Editing a minibinder against a Paenibacillus contaminans hydrolase

Target, an SGNH/GDSL hydrolase family protein (possibly a single domain of it): MEPLNRQSETVTNRAATLFLLGDSISLQYSPYLRKMLGGKYRLVQKENPDEAMRNLDNPTGGNGGDSRMVLDYLLQREAAGVMNEDALILNCGLHDIKRKSDTRNLQVSPVDYESNLKQILALIARCNIPFLWIRTTPVEDERHNRLSSEFHRYNQDVEIYNGIADRLMLEAGVPILDLNGFTRSLGDGVYCDHVHYTEAARAQQAAYIAGFLASYMK

Starting binder, a minibinder of 63 residues: NKQKKRLLKQFKKLVDQFLKAEDEDDEETDEIIEMLIELGEGLKKDDEDEMEKYAKFLEKYME

Here is the predicted structure of the unmutated complex.
């Protein structure tokens, strides 16, 4: 019986390509994650991360945005024939749960969130790409809503939307990385504004993800 | 649960060391990254005996 890799897995062998698609949370932890993955994995992201970093509340450039924006973007990539990475790592949810301050209306309803994720799952299945889902990180209601006047978020919505995603991913056999639970375990003082994390927390999140990937991708 | 708190404490210390050294591409930074990955794997385990083993092993290397 012939071993799988008798050929020289030479210096010309390229690292597996991981496409990370997420919102500002992922944009902020990804520099640490890229460093920690080193040469083992090549981390790629949506184009124009610098544009996205200019206003983390407005999902432009490299920010994936809400589940509708993620779906539309992935459909465009599928149509262009560029869904060729070795794995996709995805989160969306924080933009979906934004509530207008005056009406309290959710940016993406729970029904639409579920529908968008089902379509994303169907798309990924068509492309035959390994897929890892990351749970949406927590919100501290009082802090968030005191520091943000134009829109509010509530952690109860995070739990509801993570519940929707958990169910769909479990049914599809997609591994789930519990960044929500991990981030909560870090304790107090991890936020630097209404929803984003300190540099230390970003590095801690990145290391947790790197450890998960090391275990999962073996 | 006690062992998970112990591992998390070591994890945070090691992340702090990483942040102080992150702009260096040297052997020390690579060792910190490898230990971070191992601690991250240990934090995912639900077996307290395995977590304790990880915590004790890594405390020796970090101290």
């Amino acid at each position: 019986m012939e071993p799988l890799n008798r050929q020289s897995e030479t210096v010309t062998n390229r690292a597996a390509t991981l496409f990370l698609l997420g919102d500002s949370i992922s944009l902020q932890y990804s520099p640490y994650l890229r460093k920690m993955l080193g040469g083992k994995y090549r981390l790629v992201q949506k184009e124009n991360p610098d544009e996205a970093m200019r206003n983390l509340d407005n999902p432009t450039g490299g920010n994936g945005g809400d589940s509708r924006m993620v779906l539309d973007y992935l459909l465009q990539r599928e149509a262009a024939g560029v869904m060729n990475e070795d794995a996709l790592i995805l989160n969306c949810g924080l933009h979906d749960i934004k509530r207008k301050s005056d009406t309290r209306n959710l940016q993406v309803s729970p029904v639409d969130y579920e529908s968008n994720l089902k379509q994303i799952l169907a798309l990924i299945a068509r492309c035959n790409i390994p897929f890892l889902w990351i749970r949406t990180t927590p919100v501290e209601d009082e802090r968030h809503n005191r520091l943000s006047s134009e829109f509010h978020r509530y952690n109860q919505d995070v739990e509801i939307y993570n519940g929707i995603a958990d169910r769909l991913m479990l049914e599809a056999g997609v591994p789930i990385l519990d960044l929500n639970g991990f981030t909560r375990s870090l304790g107090d003082g991890v936020y630097c504004d209404h929803v984003h994390y300190t540099e230390a927390a970003r590095a801690q999140q990145a290391a947790y993800i790197a450890g998960f990937l090391a275990s999962y991708m073996k | 649960n006690k062992q998970k708190k112990r591992l998390l404490k070591q994890f945070k210390k090691l992340v702090d060391q990483f942040l102080k050294a992150e702009d260096e591409d040297d052997e020390e930074t690579d060792e910190i990254i490898e230990m971070l990955i191992e601690l991250g794997e240990g934090l995912k385990k639900d077996d307290e005996d395995e977590m304790e083993k990880y915590a004790k092993f890594l405390e020796k290397y970090m101290e």

The site on the target is mostly helical. It includes Tyr32, Lys35 and Met36, a patch around Phe182, Ser185 and Leu186, and a stretch from Glu199 to Lys218. In that stretch, small residues such as Ala203, Ala207 and Gly211 lie near the rings of Tyr208 and Phe212. The binder meets this surface with its first two helices and the loop between them.

Every structure and binding outcome here comes from computation, not measurement. Each trial edits the incumbent, the best binder so far, and is compared with it.

Trial 1. True or false: changing valine 15 to isoleucine would make the binder outperform the incumbent.

Prediction: False, it would underperform. Val15, in the binder's first helix, rests against target Ala203 and Gln204. Isoleucine reaches the same residues, so its extra carbon brings no new partner. The contacts do not explain the decline, though a snug space against the target helix could.

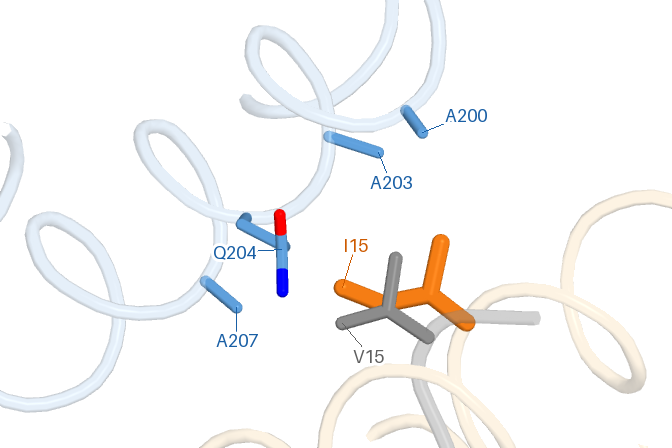
Valine 15 to isoleucine beside target Ala203 and Gln204, with the old side chain gray, the new one orange and target residues blue. Only one of the repeated predictions is pictured each time, with dashes for its possible hydrogen bonds; a bond that most other predictions lack is treated as absent in the text.

Trial 2. Does changing lysine 12 to threonine, along with valine 15 to tyrosine, compromise binding?

Prediction: Yes, severely. In the incumbent, binder Lys12 lies against target Leu186 and hydrogen bonds to its backbone. The variant has no reliable modelled placement, so its contacts cannot be read. Threonine may be too short to replace lysine, and tyrosine too large for valine's space, but the trial cannot separate these first-helix edits.

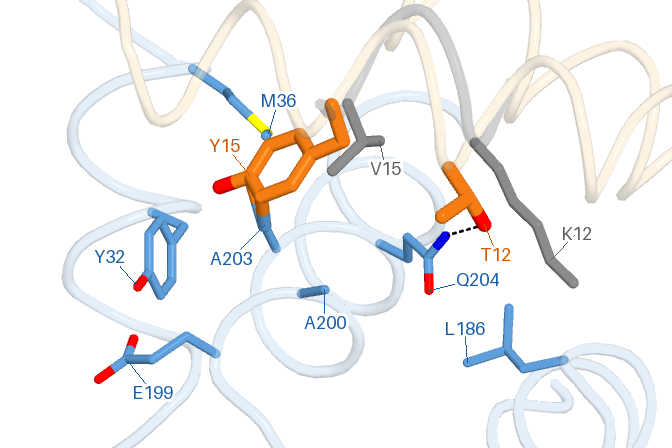
Lysine 12 to threonine and valine 15 to tyrosine, with target residues including Leu186, Ala203 and Gln204.

Trial 3. Does binding survive valine 15 to leucine intact?

Prediction: No, it weakens greatly. Valine's fit against target Ala203 and Gln204 gives way to a complex too uncertain to interpret. Leucine is just as hydrophobic as isoleucine but branches farther from the backbone. Its poorer showing suggests that shape matters here as well as size.

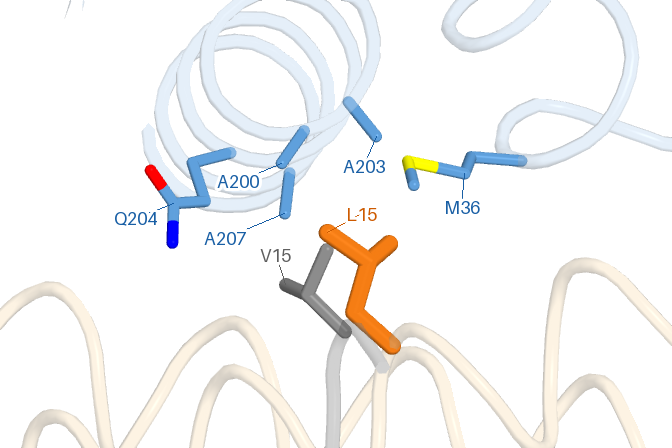
Valine 15 to leucine, near target Ala200, Ala203, Gln204 and Ala207.

Trial 4. How would you describe the impact of glutamate 41 to tyrosine on binding?

Prediction: Negligible, most likely. Glu41, in the binder's second helix, lies along target Gly211, Ala214 and Ser215 and forms a salt bridge with Lys218. Tyrosine gives up the bridge and Ala214, but reaches Phe212 and hydrogen bonds to Ser215. Contacts in the first helix also rearrange, with binder Lys12 leaving target Leu186. Gains and losses may roughly cancel, and the incumbent stays.

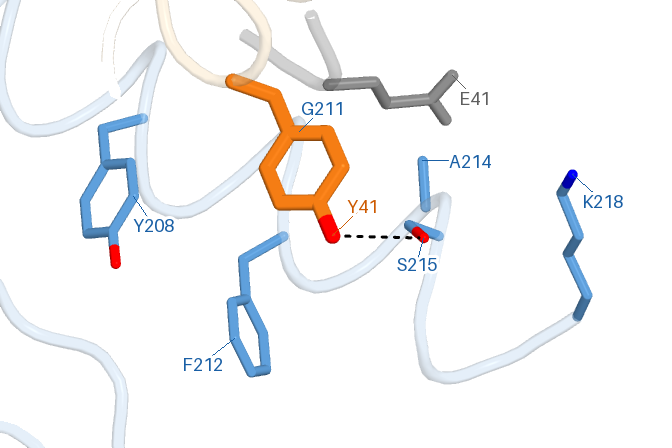
Glutamate 41 to tyrosine, with target Gly211, Phe212, Ser215 and Lys218.

Trial 5. After glutamate 24 to lysine and lysine 44 to histidine, does the binder attach better than before?

Prediction: Yes, it attaches better. In the binder's loop, the backbone of Glu24 hydrogen bonds to target Lys35, whereas Lys24 only grazes that residue. In the second helix, Lys44 leans on target Phe212, while His44 lies against Tyr208 and Phe212 and hydrogen bonds to their backbone.

A histidine ring can nestle against aromatic side chains while offering polar nitrogens, so it is a plausible source of the gain, although neither edit is tested alone. Both carry forward in the new incumbent.

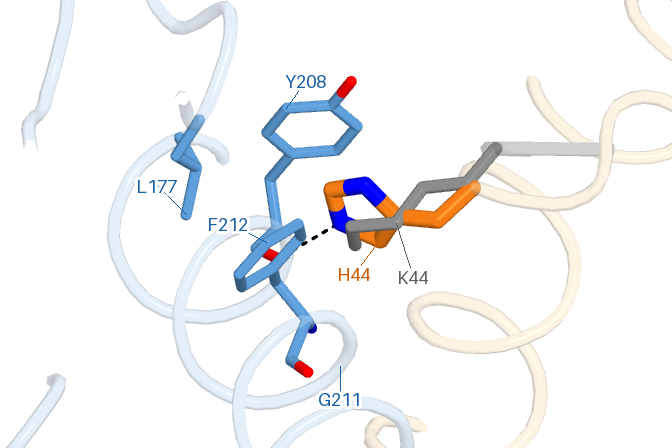
Lysine 44 to histidine, with target Leu177, Tyr208, Gly211 and Phe212.

Trial 6. Is a variant with valine 15 to leucine and histidine 44 to aspartate worth pursuing for binding?

Prediction: No, it binds far worse. No dependable arrangement emerges to replace the incumbent's, where Val15 meets target Ala203 and Gln204, and His44 meets Tyr208 and Phe212. Aspartate has no ring and normally cannot donate a hydrogen bond to a backbone carbonyl. However, Leu15 alone is already very damaging in trial 3, so the cost of Asp44 remains unknown.

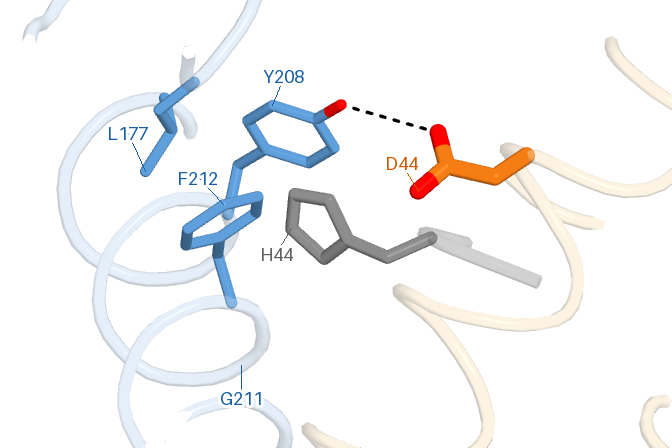
Histidine 44 to aspartate, beside target Tyr208 and Phe212.

Trial 7. True or false: changing glutamate 41 to valine would make the binder outperform the incumbent.

Prediction: False, the two would roughly tie. Valine keeps glutamate's contact with target Gly211 but loses Ser215 and the salt bridge to Lys218. The binder shifts, bringing its Tyr54 against target Pro175, Phe212 and Tyr216, while its Phe11 leaves target Tyr208. As with tyrosine at this position, the salt bridge appears replaceable when other contacts form. The incumbent keeps Glu41.

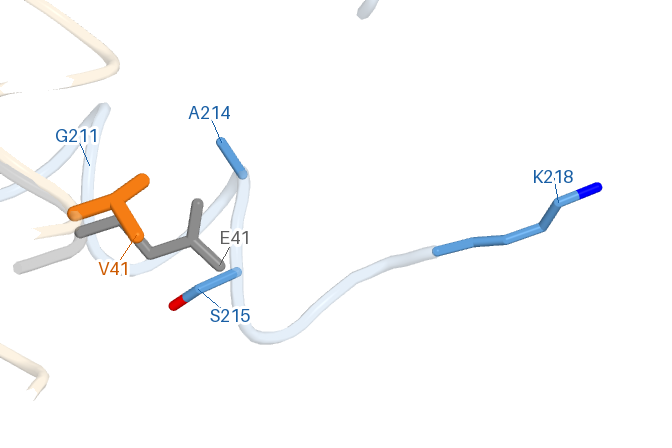
Glutamate 41 to valine, with target Gly211, Ala214, Ser215 and Lys218.

Trial 8. Does changing leucine 19 to tryptophan, along with isoleucine 33 to leucine, compromise binding?

Prediction: Yes, by a wide margin. Leu19, in the binder's first helix, spans target Tyr32, Ala200 and Ala203, but tryptophan retains only Tyr32. In the second helix, Ile33 meets target Lys35 and Met36, and leucine retains only Met36. Binder Phe18 and Glu22 also lose target Tyr32, although binder Ile37 gains target Ala210.

The bulky tryptophan may disturb the packing around Tyr32, but the leucine could share the blame.

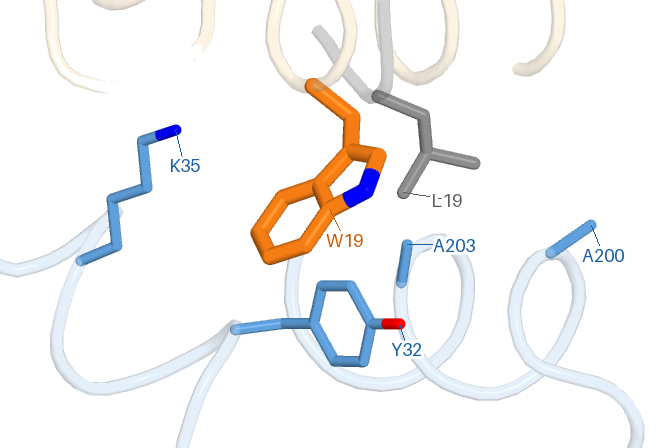
Leucine 19 to tryptophan, with target Tyr32, Lys35, Ala200 and Ala203.

Trial 9. Does binding survive phenylalanine 18 to methionine intact?

Prediction: No, it weakens. The ring of Phe18, in the binder's first helix, covers target Tyr32, Lys35 and Met36. Methionine keeps Tyr32 and Met36 but misses Lys35. Nearby, binder Leu19 loses target Ala203 and binder Glu22 loses target Tyr32. A broad, rigid ring probably fills this patch and supports its neighbors better than a slender, flexible chain.

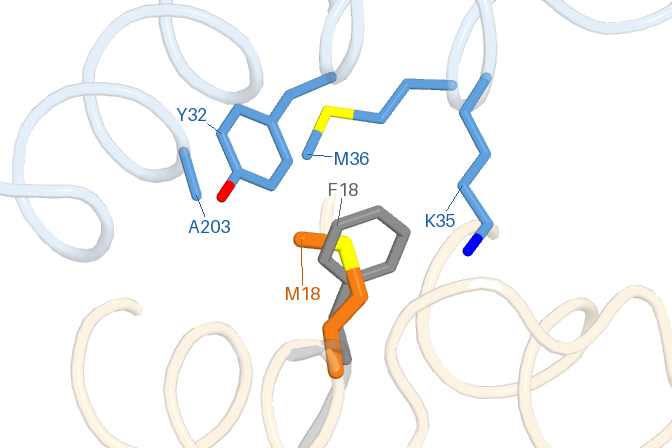
Phenylalanine 18 to methionine, beside target Tyr32, Lys35 and Met36.

Trial 10. How would you describe the impact of lysine 12 to tryptophan on binding?

Prediction: Strongly negative, most likely. Lysine's packing and backbone hydrogen bond with target Leu186 disappear, and tryptophan merely brushes Leu186 and Gln204. Binder Phe18 gains target Ala203, but binder Phe11 and Glu22 lose target Tyr208 and Tyr32, respectively. Since trial 4 loses the same hydrogen bond without a net cost, awkward bulk may be the greater problem.

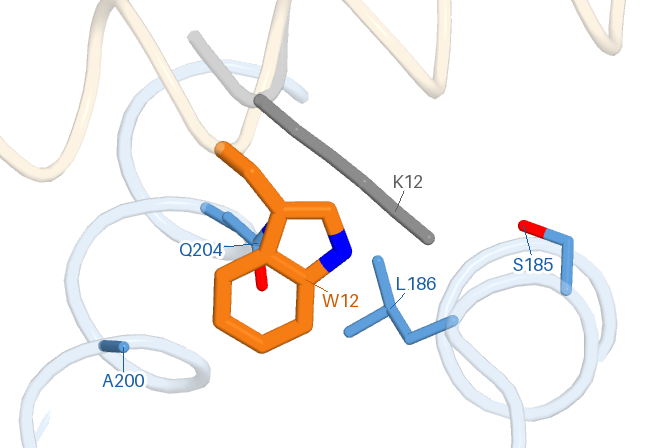
Lysine 12 to tryptophan, near target Ser185, Leu186 and Gln204.

Trial 11. After isoleucine 37 to proline, does the binder attach better than before?

Prediction: No, it attaches much less well. Isoleucine and proline alike make only glancing contact with target Met36, Ala210, Gly211 and Ala214, so contacts do not account for the drop. Proline lacks the backbone NH used in helical hydrogen bonding. Here it may distort the binder's second helix, which presents Ile33, Leu36 and His44 to the target.

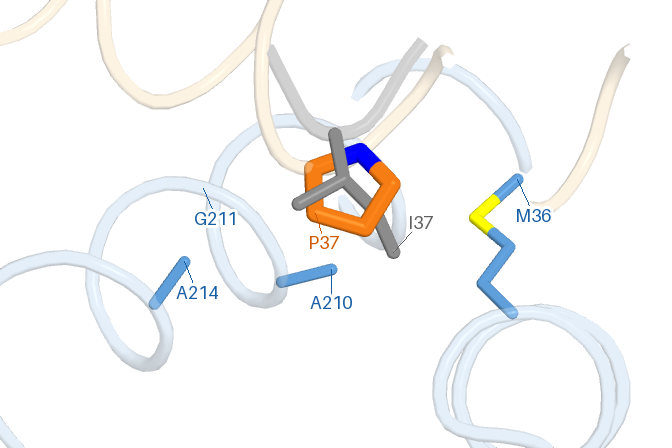
Isoleucine 37 to proline, with target Met36, Ala210, Gly211 and Ala214.

Trial 12. Is a variant with isoleucine 33 to valine and leucine 36 to glycine worth pursuing for binding?

Prediction: No, it binds far worse. In the incumbent's second helix, Ile33 sits against target Lys35 and Met36, and Leu36 against target Met36 and Ala207. The variant cannot be placed with confidence. Both edits remove hydrophobic surface, and glycine also tends to loosen a helix. Either effect could contribute, and the edits cannot be judged individually.

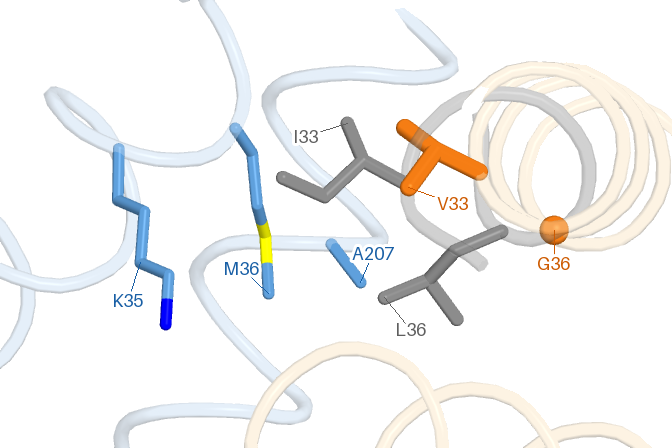
Isoleucine 33 to valine and leucine 36 to glycine, with target Lys35, Met36 and Ala207.

Trial 13. True or false: changing aspartate 16 to proline would make the binder outperform the incumbent.

Prediction: True, it would outperform it. Neither residue at this first-helix position has a lasting contact with the target, but other contacts change. Binder Val15 gains target Ala200, Phe18 gains Ala203, and Leu43 gains Phe182. Meanwhile, binder Phe11 leaves target Tyr208, and binder Lys12 loses its packing and hydrogen bond with target Leu186.

Proline may bend the helix into a different fit, an inference specific to this position and no general recipe. Pro16 joins the incumbent.

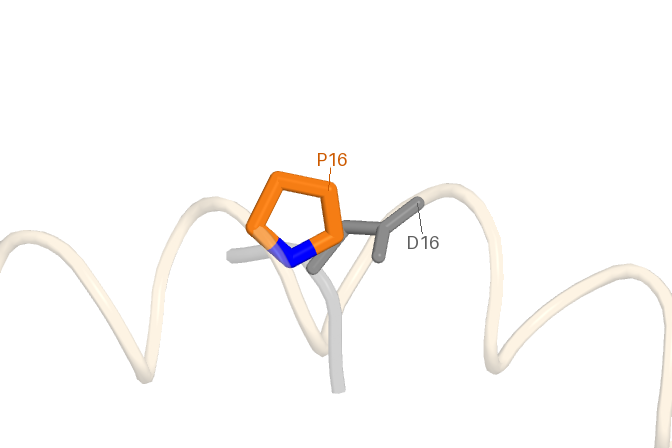
Aspartate 16 to proline, with no target residue near enough to be drawn.

Trial 14. Does lysine 12 to isoleucine compromise binding?

Prediction: No, it is an improvement. With Pro16 in place, Lys12 no longer holds on to the target, and neither does isoleucine. Elsewhere, binder Glu22 loses its packing against target Tyr32, so the contacts leave the gain unexplained. Unlike the threonine and tryptophan edits, this one replaces a lysine that has already left target Leu186, which may make it easier to accommodate. Ile12 is carried forward.

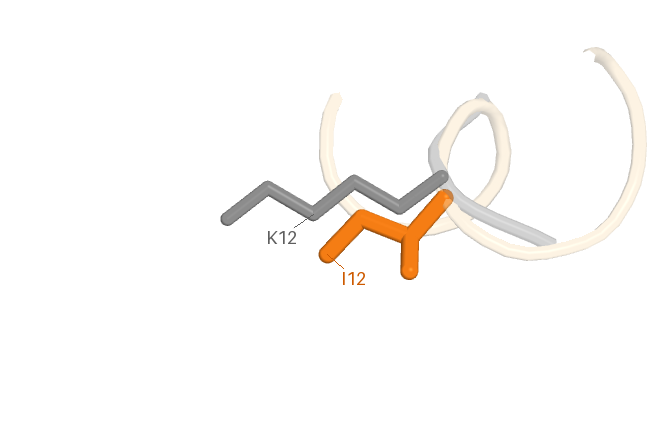
Lysine 12 to isoleucine, with no target residue close enough to appear.

Trial 15. Does binding survive valine 15 to isoleucine intact in this incumbent?

Prediction: Yes, it is about unchanged. Val15 now rests on target Ala200, and isoleucine extends to Ala203 and Gln204 as well. Binder His44 gains target Leu177, while binder Leu19 loses target Glu199. The same edit is unfavorable in trial 1, so the intervening changes may have left more room here. The added contacts bring no clear predicted benefit, and valine stays.

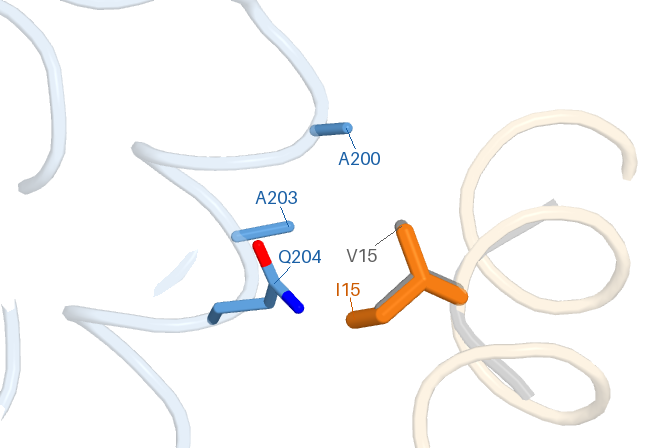
Valine 15 to isoleucine, with target Ala200, Ala203 and Gln204.

The best design overall comes from trial 14 and combines lysine 12 to isoleucine, aspartate 16 to proline, glutamate 24 to lysine and lysine 44 to histidine. It has a confidently modelled interface and is predicted to bind far better than the starting binder.

Final binder: NKQKKRLLKQFIKLVPQFLKAEDKDDEETDEIIEMLIELGEGLHKDDEDEMEKYAKFLEKYME

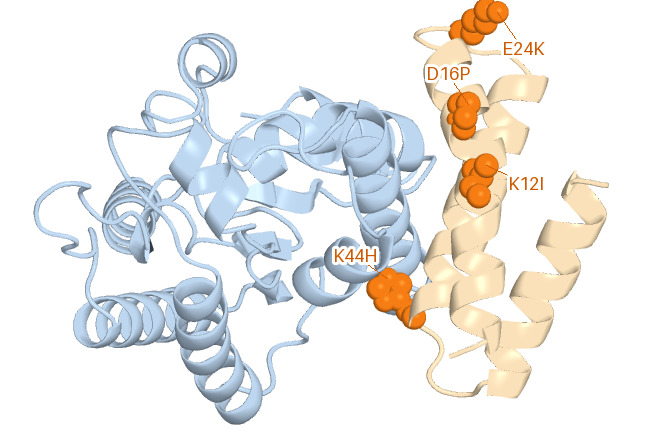
The whole final complex, with the target pale blue, the binder pale orange and side chains that differ from the start as orange spheres.

For this target, the predictions favor a well-fitted hydrophobic face. In the binder's first helix, that means compact valine at 15, against target Ala200, and a phenylalanine ring at 18, over target Tyr32, Lys35, Met36 and Ala203. Binder Leu8, Phe11 and Leu43, never edited, cover the region around target Phe182, Ser185, Ala207 and Tyr208. Keeping binder Leu19, Ile33 and Leu36 is also favored, though that evidence comes from paired edits.

At binder position 44, the predictions favor histidine against target Tyr208 and Phe212, tested together with Lys24. Position 41 accepts glutamate, tyrosine or valine about equally. Pro16, and Ile12 in its company, are favored without steady target contacts of their own. The predictions argue against leucine at 15, methionine at 18, tryptophan at 12, proline at 37, and trimming positions 33 and 36 together.